One glutamine on a helix of the target, a DUF6017 domain-containing protein from Clostridia, lay within reach of both helices of the starting 64-residue minibinder. All structures and binding outcomes here were computed, and none was tested by experiment.

Target: MKTDTMDRMDEVHSFIKDNIDYDVLLQCHPTEKMDINELVELMVETIAVKQPVIRINKYDFPYDVVRSRLEKIDFHTMEYVLECLRNNTTKVRNIRSYMLTTLYNAPVTCSNYYKAEVNHDFYGK

Starting binder: MKKKKRKKKIKLLFKIIKRLFKLFKKYYEIFKAQGGKGLTKKQIKRFKKQLNILFKAFARVLNQ

Modelled complex:
Amino acid sequence: MKTDTMDRMDEVHSFIKDNIDYDVLLQCHPTEKMDINELVELMVETIAVKQPVIRINKYDFPYDVVRSRLEKIDFHTMEYVLECLRNNTTKVRNIRSYMLTTLYNAPVTCSNYYKAEVNHDFYGK
Amino acid sequence: MKKKKRKKKIKLLFKIIKRLFKLFKKYYEIFKAQGGKGLTKKQIKRFKKQLNILFKAFARVLNQ
């Protein structure tokens, strides 16, 4: 059982690191290595442990919903999250809860920005 | 330098080049979407920041 859990965590680790382009992210943000690693560990634990319900902020969400959001996090989403952490001047009582909430919301926030920037030619004639 | 370490370095450099290309493409598409009228000051500032981050990352890997 413990060995199976460790194998799963390693698989999720590789998956998350590939999604966010981890080695490039570290080169881009060398002074934030600890923050990047804490965010990666949080995502891995959340996905691999499979708690049926996960509390984000003041609401509970099904595991599948949270997993789906975290799996969408890519390089640009991580840069947005790092910017959020960098700009937060408020003392955070529960840093883990803050990080998880930020990760959960980030795909939507980045998508809205992306939508505003993508004006495109009409799809073919 | 070991063959394995050099291969990882070259792969990492190529990944950063791909990110640079995506960045240039992103701002070209924004420029085109705005009718070729140019980028706003806010858009140029964000572009320069992102470019500098990737440029420094590329240089950092070259110095390893």

That glutamine, target Q27, met binder L12 from helix 1, A57, R60 and V61 from helix 2, and the terminal Q64. Binder K15 and R19 faced the acidic patch at target D21 and D23, while binder R46 and K49 formed salt bridges with target E117 and E83, respectively. Each variant was built on the best design so far, called the reference, and compared with it.

## Variant 1

L54I with Q64Y weakened predicted binding. On helix 2, either residue at 54 only grazed target C28. The clearer change was at the binder's tail, where Q64 had hydrogen-bonded to target Q27 and the tyrosine found no stable partner. Losing that amide pairing was the likelier cost.

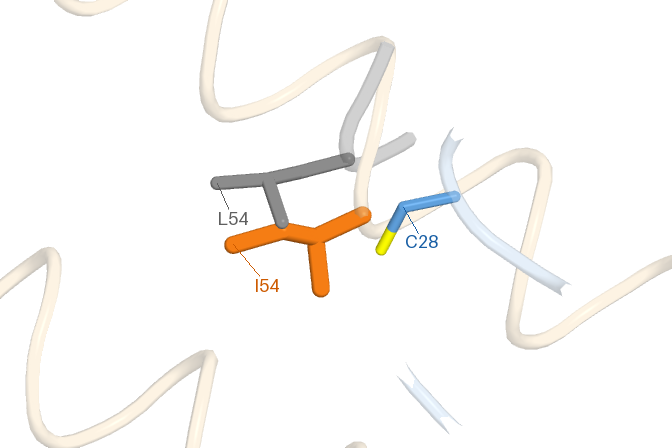
L54I beside target C28, with the old side chain gray, the new one orange and the target blue. In every panel, a dashed line is a polar contact in that particular model; only those that persist from model to model count as bonds in the text.

## Variant 2

E29I and A57S together gave much lower predicted affinity, and the binder could not be placed reliably. Binder E29 had made no lasting contact, whereas A57 had nestled against target Q27 and C28. A hydroxyl may suit that close fit poorly, and serine also favors helices less than alanine does.

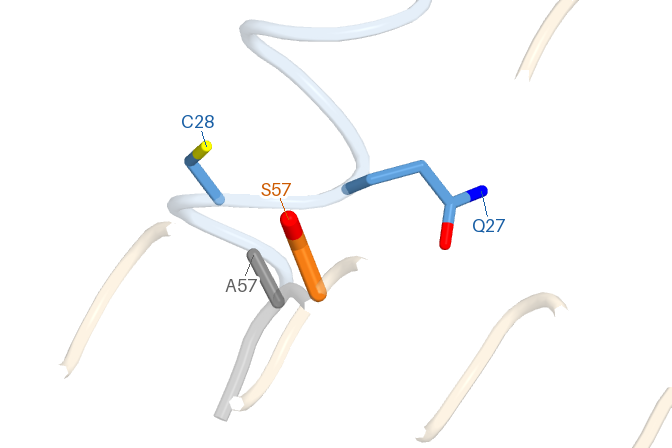
A57S with target Q27 and C28.

## Variant 3

With A33N and R60Y, predicted binding was far weaker, and no trustworthy complex emerged. Binder A33 lay outside the interface. R60 had donated a hydrogen bond to the backbone of target Q27 while lying against target P30, a reach that a rigid tyrosine might struggle to reproduce.

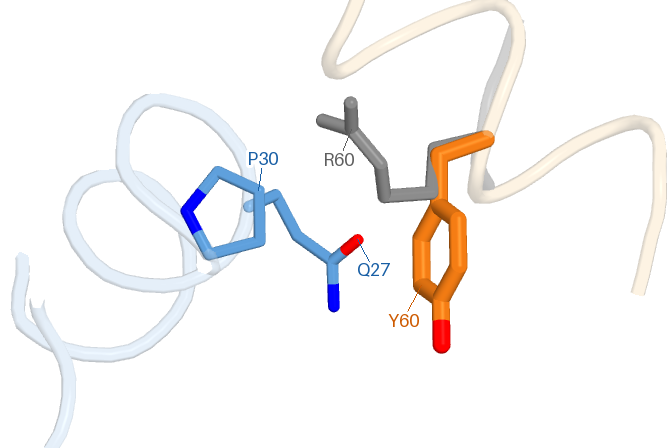
R60Y, overlaid on the earlier design's pose, with target Q27 and P30.

## Variant 4

L12V plus V61I cut predicted affinity sharply. Binder L12 had rested across target D23, V24 and Q27, but the shorter valine scarcely reached them. Since I61 kept its predecessor's contact with target Q27, the lost packing on helix 1 seemed the better explanation.

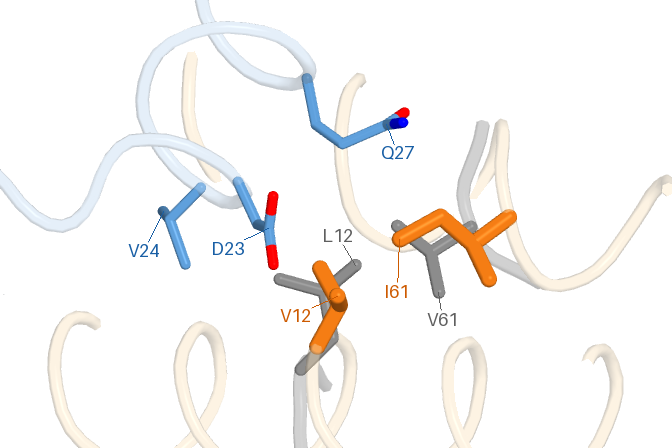
L12V and V61I with target D23, V24 and Q27.

## Variant 5

R46I and Q50R left predicted binding about the same. Binder R46 had hydrogen-bonded to and lain against target Y113, besides pairing with target E117. In a shifted pose, I46 leaned on that glutamate, and R50, replacing an unengaged glutamine, took over the salt bridge. Moving the charge one helical turn apparently offset what was lost, but the starting design remained the reference.

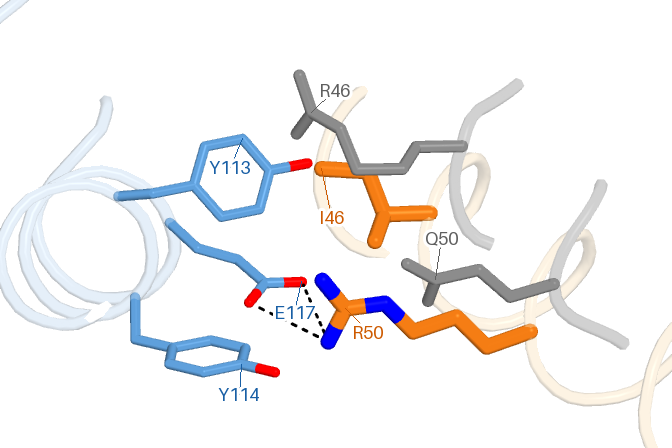
R46I and Q50R with target Y113, Y114 and E117.

## Variant 6

R19Q with F31K made predicted binding stronger. Binder Q19 replaced the arginine's salt bridge to target D21 with a hydrogen bond and stayed against target F75. Position 31 had no persistent contact before or after.

The pose shifted, and binder K15 lost its own bridge to target D21. In exchange, binder K26 lay against and hydrogen-bonded to target H76, and binder Q43 bonded to the backbone of target Y114. This new seating may explain the gain, though neither mutation could be credited alone. Both were carried into the new reference.

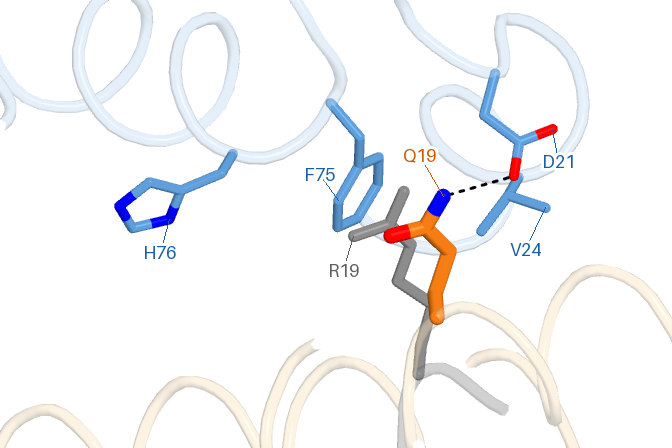
R19Q with target D21, V24, F75 and H76.

## Variant 7

Combining Q19L, Q50E and R60I left predicted affinity far lower and the binding mode uncertain. In the reference, these binder residues had hydrogen-bonded to target D21, Y114 and the Q27 backbone, respectively. Leucine and isoleucine side chains cannot make such bonds, and E50 may also have been repelled by the acidic target E79 and E83.

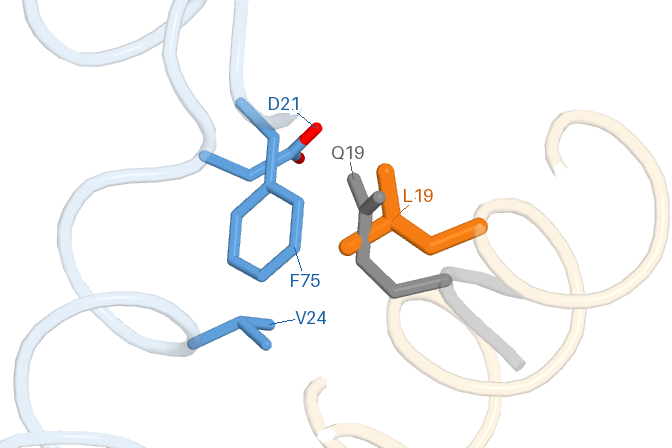
Q19L with target D21, V24 and F75.

## Variant 8

K15R and Q50R made little difference to predicted affinity. Binder K15 had paired with target D23 and touched V24, while R15 paired with target D21 instead. R50 gave up the glutamine's hydrogen bond to target Y114 and only skimmed target H76, E79 and Y80. Binder K26, Q43 and R46 also lost hydrogen bonds, so the contacts did not explain the level result. Neither mutation was kept.

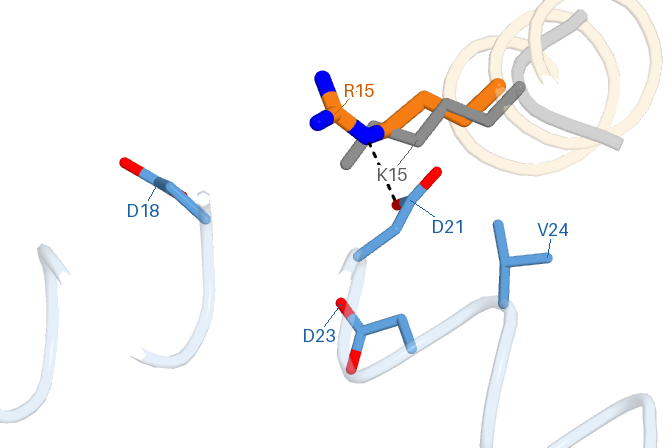
K15R with target D18, D21, D23 and V24.

## Variant 9

Predicted binding became much weaker with A57M, V61I and Q64I, and the model offered no dependable placement. All the original residues had met target Q27. Methionine probably needed more room than the alanine's niche by target Q27 and C28 allowed, and I64 could not replace the glutamine's hydrogen bond.

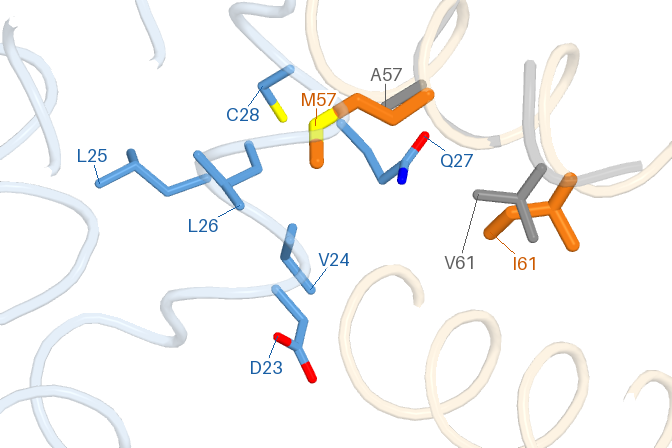
A57M and V61I, overlaid on the earlier design's pose, with target residues D23 through C28.

## Variant 10

L12N, I16L and R46L brought a large drop in predicted affinity. The small, polar N12 lost target V24 and barely reached D23 and Q27, echoing the valine tried there. Binder L16 still met target V24. L46 stayed against target Y113 and Y114 but lacked the arginine's bond to the Y113 backbone, and binder L54 left target F75. Position 12 was again a suspect, though not isolated.

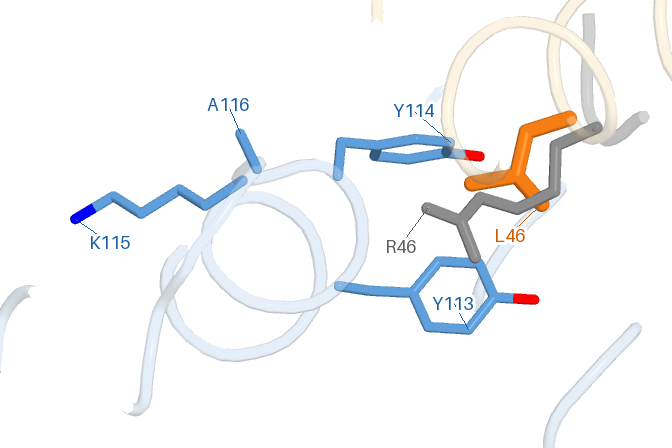
R46L with target Y113, Y114, K115 and A116.

## Variant 11

The pair K26N and Q50L lowered predicted affinity. Binder K26 had both lain along and bonded to target H76, which the shorter asparagine hardly touched. L50 traded a hydrogen bond with target Y114 for nonpolar contact with target E79, whose charge it could not complement. Binder Q43 and R46 also lost their bonds to the target backbone, suggesting a looser hold around the tyrosines.

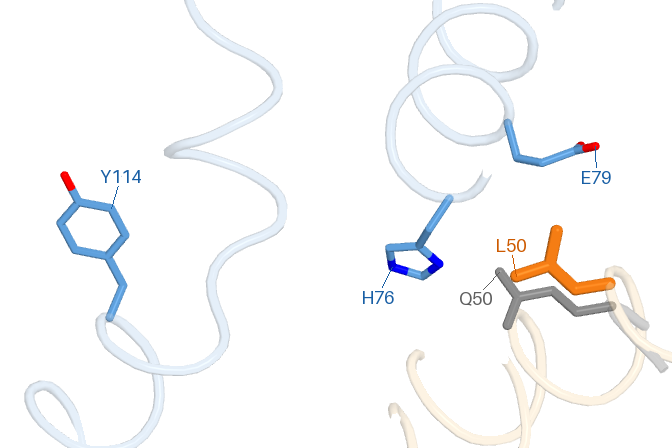
Q50L with target H76, E79 and Y114.

## Variant 12

For Q19G with Y27F, predicted binding was far weaker. Glycine removed the side chain that had engaged target D21 and F75, and may have destabilized helix 1 as well. Binder position 27 only brushed target Y114 with either ring. New contacts elsewhere, including a salt bridge from binder K22 to target D21, evidently did not compensate.

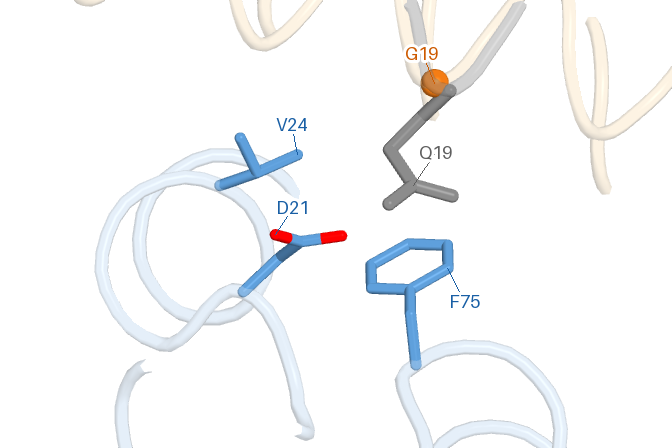
Q19G with target D21, V24 and F75.

## Variant 13

K26I, R46I and Q50R together raised predicted affinity. Binder I26 gave up the lysine's hydrogen bond but covered both target H76 and Y114. I46 likewise lost a backbone bond and settled against target Y113 and A116. Where Q50 had bonded to target Y114, R50 lay along that ring, hydrogen-bonded to target Y113 and formed salt bridges with target E79 and E83, despite the like charge of target R86 nearby. Binder K18 also gained a bridge to target D21.

Nonpolar side chains on the rings, with an arginine among the acids, made a plausible match. R46I and Q50R had been neutral in variant 5, but that design also differed at 19 and 31, so K26I could not take sole credit. All three mutations entered the reference.

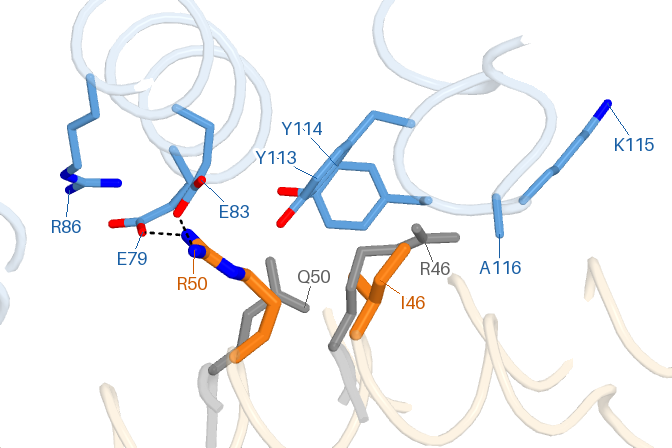
Q50R and R46I with target E79, E83, R86 and Y113 through A116.

## Variant 14

With I26Q, Y27N and V61I, predicted binding weakened. The polar Q26 lost target H76 and only grazed Y114. In this reference, binder Y27 had lain against target Y114 and bonded to its backbone, and asparagine did neither. I61 still met target Q27, so the loss more likely came from uncovering the target's rings.

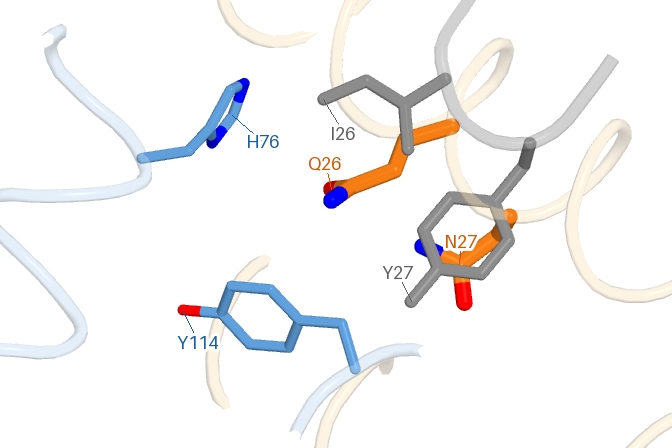
I26Q and Y27N with target H76 and Y114.

## Variant 15

I26F, I30E and R60M produced lower predicted affinity. Binder F26 kept target Y114 but lost H76, suggesting that shape mattered as well as hydrophobicity. E30 retained the isoleucine's contact with target K115, without forming a salt bridge, and lost target Y114. M60 lacked both the arginine's bond to the target Q27 backbone and its contact with target P30.

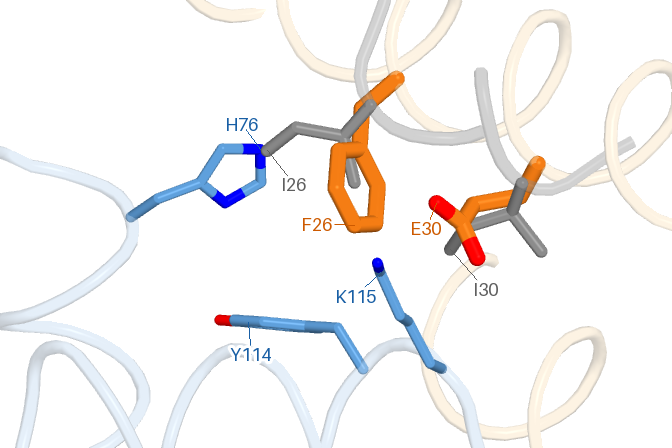
I26F and I30E with target H76, Y114 and K115.

## Variant 16

K15R with Q19R left predicted binding essentially unchanged. Binder R15 kept the bridge to target D23 and added one to D21, but left V24. R19 also paired with target D21 and stayed on F75, while losing the glutamine's bonds to target H76. Binder K18 lost its bridge to target D21, so the arginines seemed mostly to redistribute interactions. The reference stood.

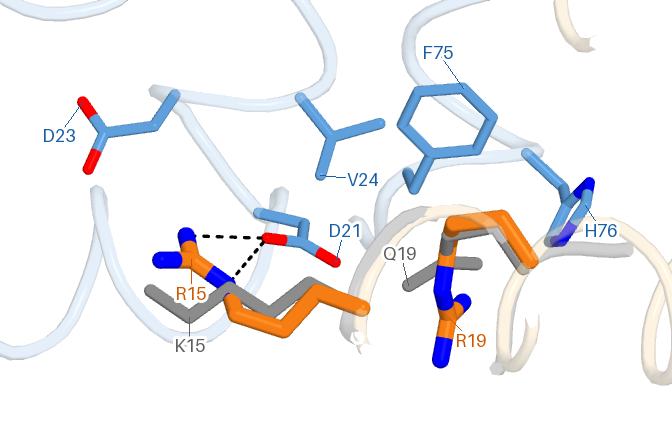
Q19R and K15R with target D21, D23, V24, F75 and H76.

## Variant 17

Introducing I46Y and K49W weakened predicted binding. Binder Y46 kept target Y113 and exchanged A116 for E83 and Y114, while W49 forfeited the lysine's salt bridge to target E83 and made only glancing contacts. Binder Y27, I30 and Q43 lost interactions with target Y114 or K115, perhaps because the added bulk disturbed the fit.

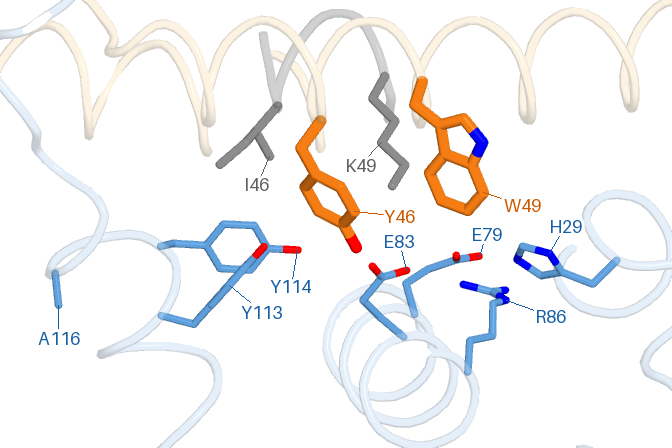
I46Y and K49W with target H29, E79, E83, R86, Y113, Y114 and A116.

## Variant 18

Predicted affinity fell with I46P and Q64M. Binder P46 held target Y113 but not A116, and a proline could also have distorted helix 2. At the tail, methionine could not reproduce the glutamine's hydrogen bond and hardly met target Q27. Either change might account for the decline.

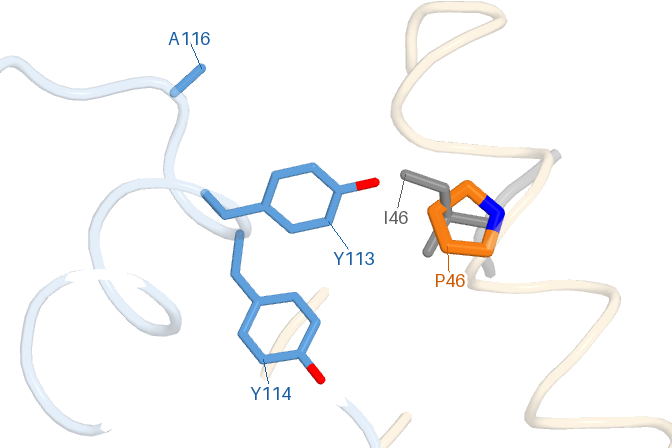
I46P with target Y113, Y114 and A116.

## Variant 19

L12F and L23M gave weaker predicted binding. Binder F12 met the same target D23, V24 and Q27 as leucine, and M23 kept target H76 while adding Y114. However, binder K15 and K18 lost their salt bridges to target D23 and D21, respectively. The substitutions may have nudged helix 1 away from those acids.

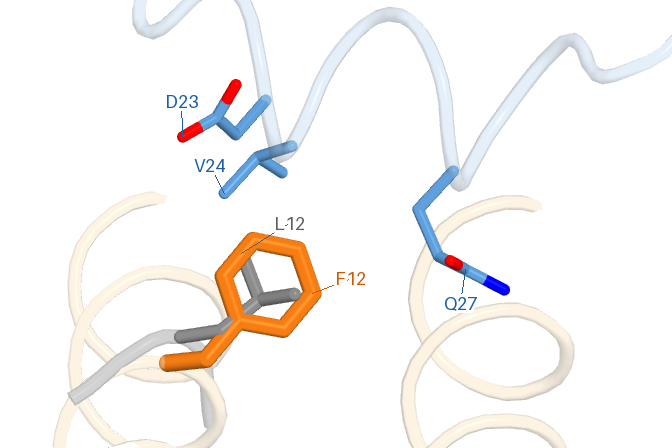
L12F with target D23, V24 and Q27.

## What the predictions favored

The best design was variant 13, carrying R19Q, K26I, F31K, R46I and Q50R. Its interface was modelled with confidence, and its predicted binding was far stronger than that of the starting design.

Final binder: MKKKKRKKKIKLLFKIIKQLFKLFKIYYEIKKAQGGKGLTKKQIKIFKKRLNILFKAFARVLNQ

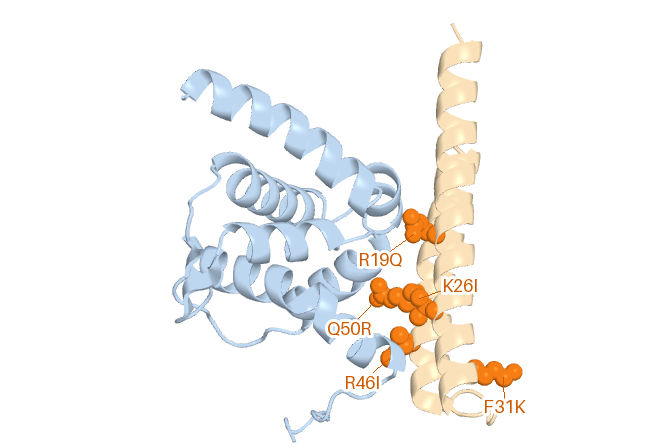
The final complex, with the target pale blue, the binder pale orange and side chains that differ from the start as orange spheres.

Because mutations always came in groups, preferences at single positions remained inferences. Around target V24, Q27 and C28, the predictions favored close packing from binder L12, I16, I53, V61 and a small A57, with hydrogen bonds from R60 and Q64. Every variant that altered 12, 57, 60, 61 or 64 had lower predicted affinity.

Near target D21 and D23, the preference was for a basic residue at binder 15 and a long hydrogen-bond donor at 19, either glutamine or arginine, that also rested on target F75. Target H76 and the stretch from Y113 to A116 were best covered by isoleucines at binder 26, 30 and 46, supported by binder Y27 and Q43. Target E79 and E83 were matched by the positive charges of binder K49 and R50.

The predictions argued against shortening binder 12, replacing the alanine at 57, removing the donors at 19, 60 or 64, or placing an acid at 50. They also disfavored glycine or proline within the contacting helices, and aromatic bulk at binder 12, 26, 46 or 49.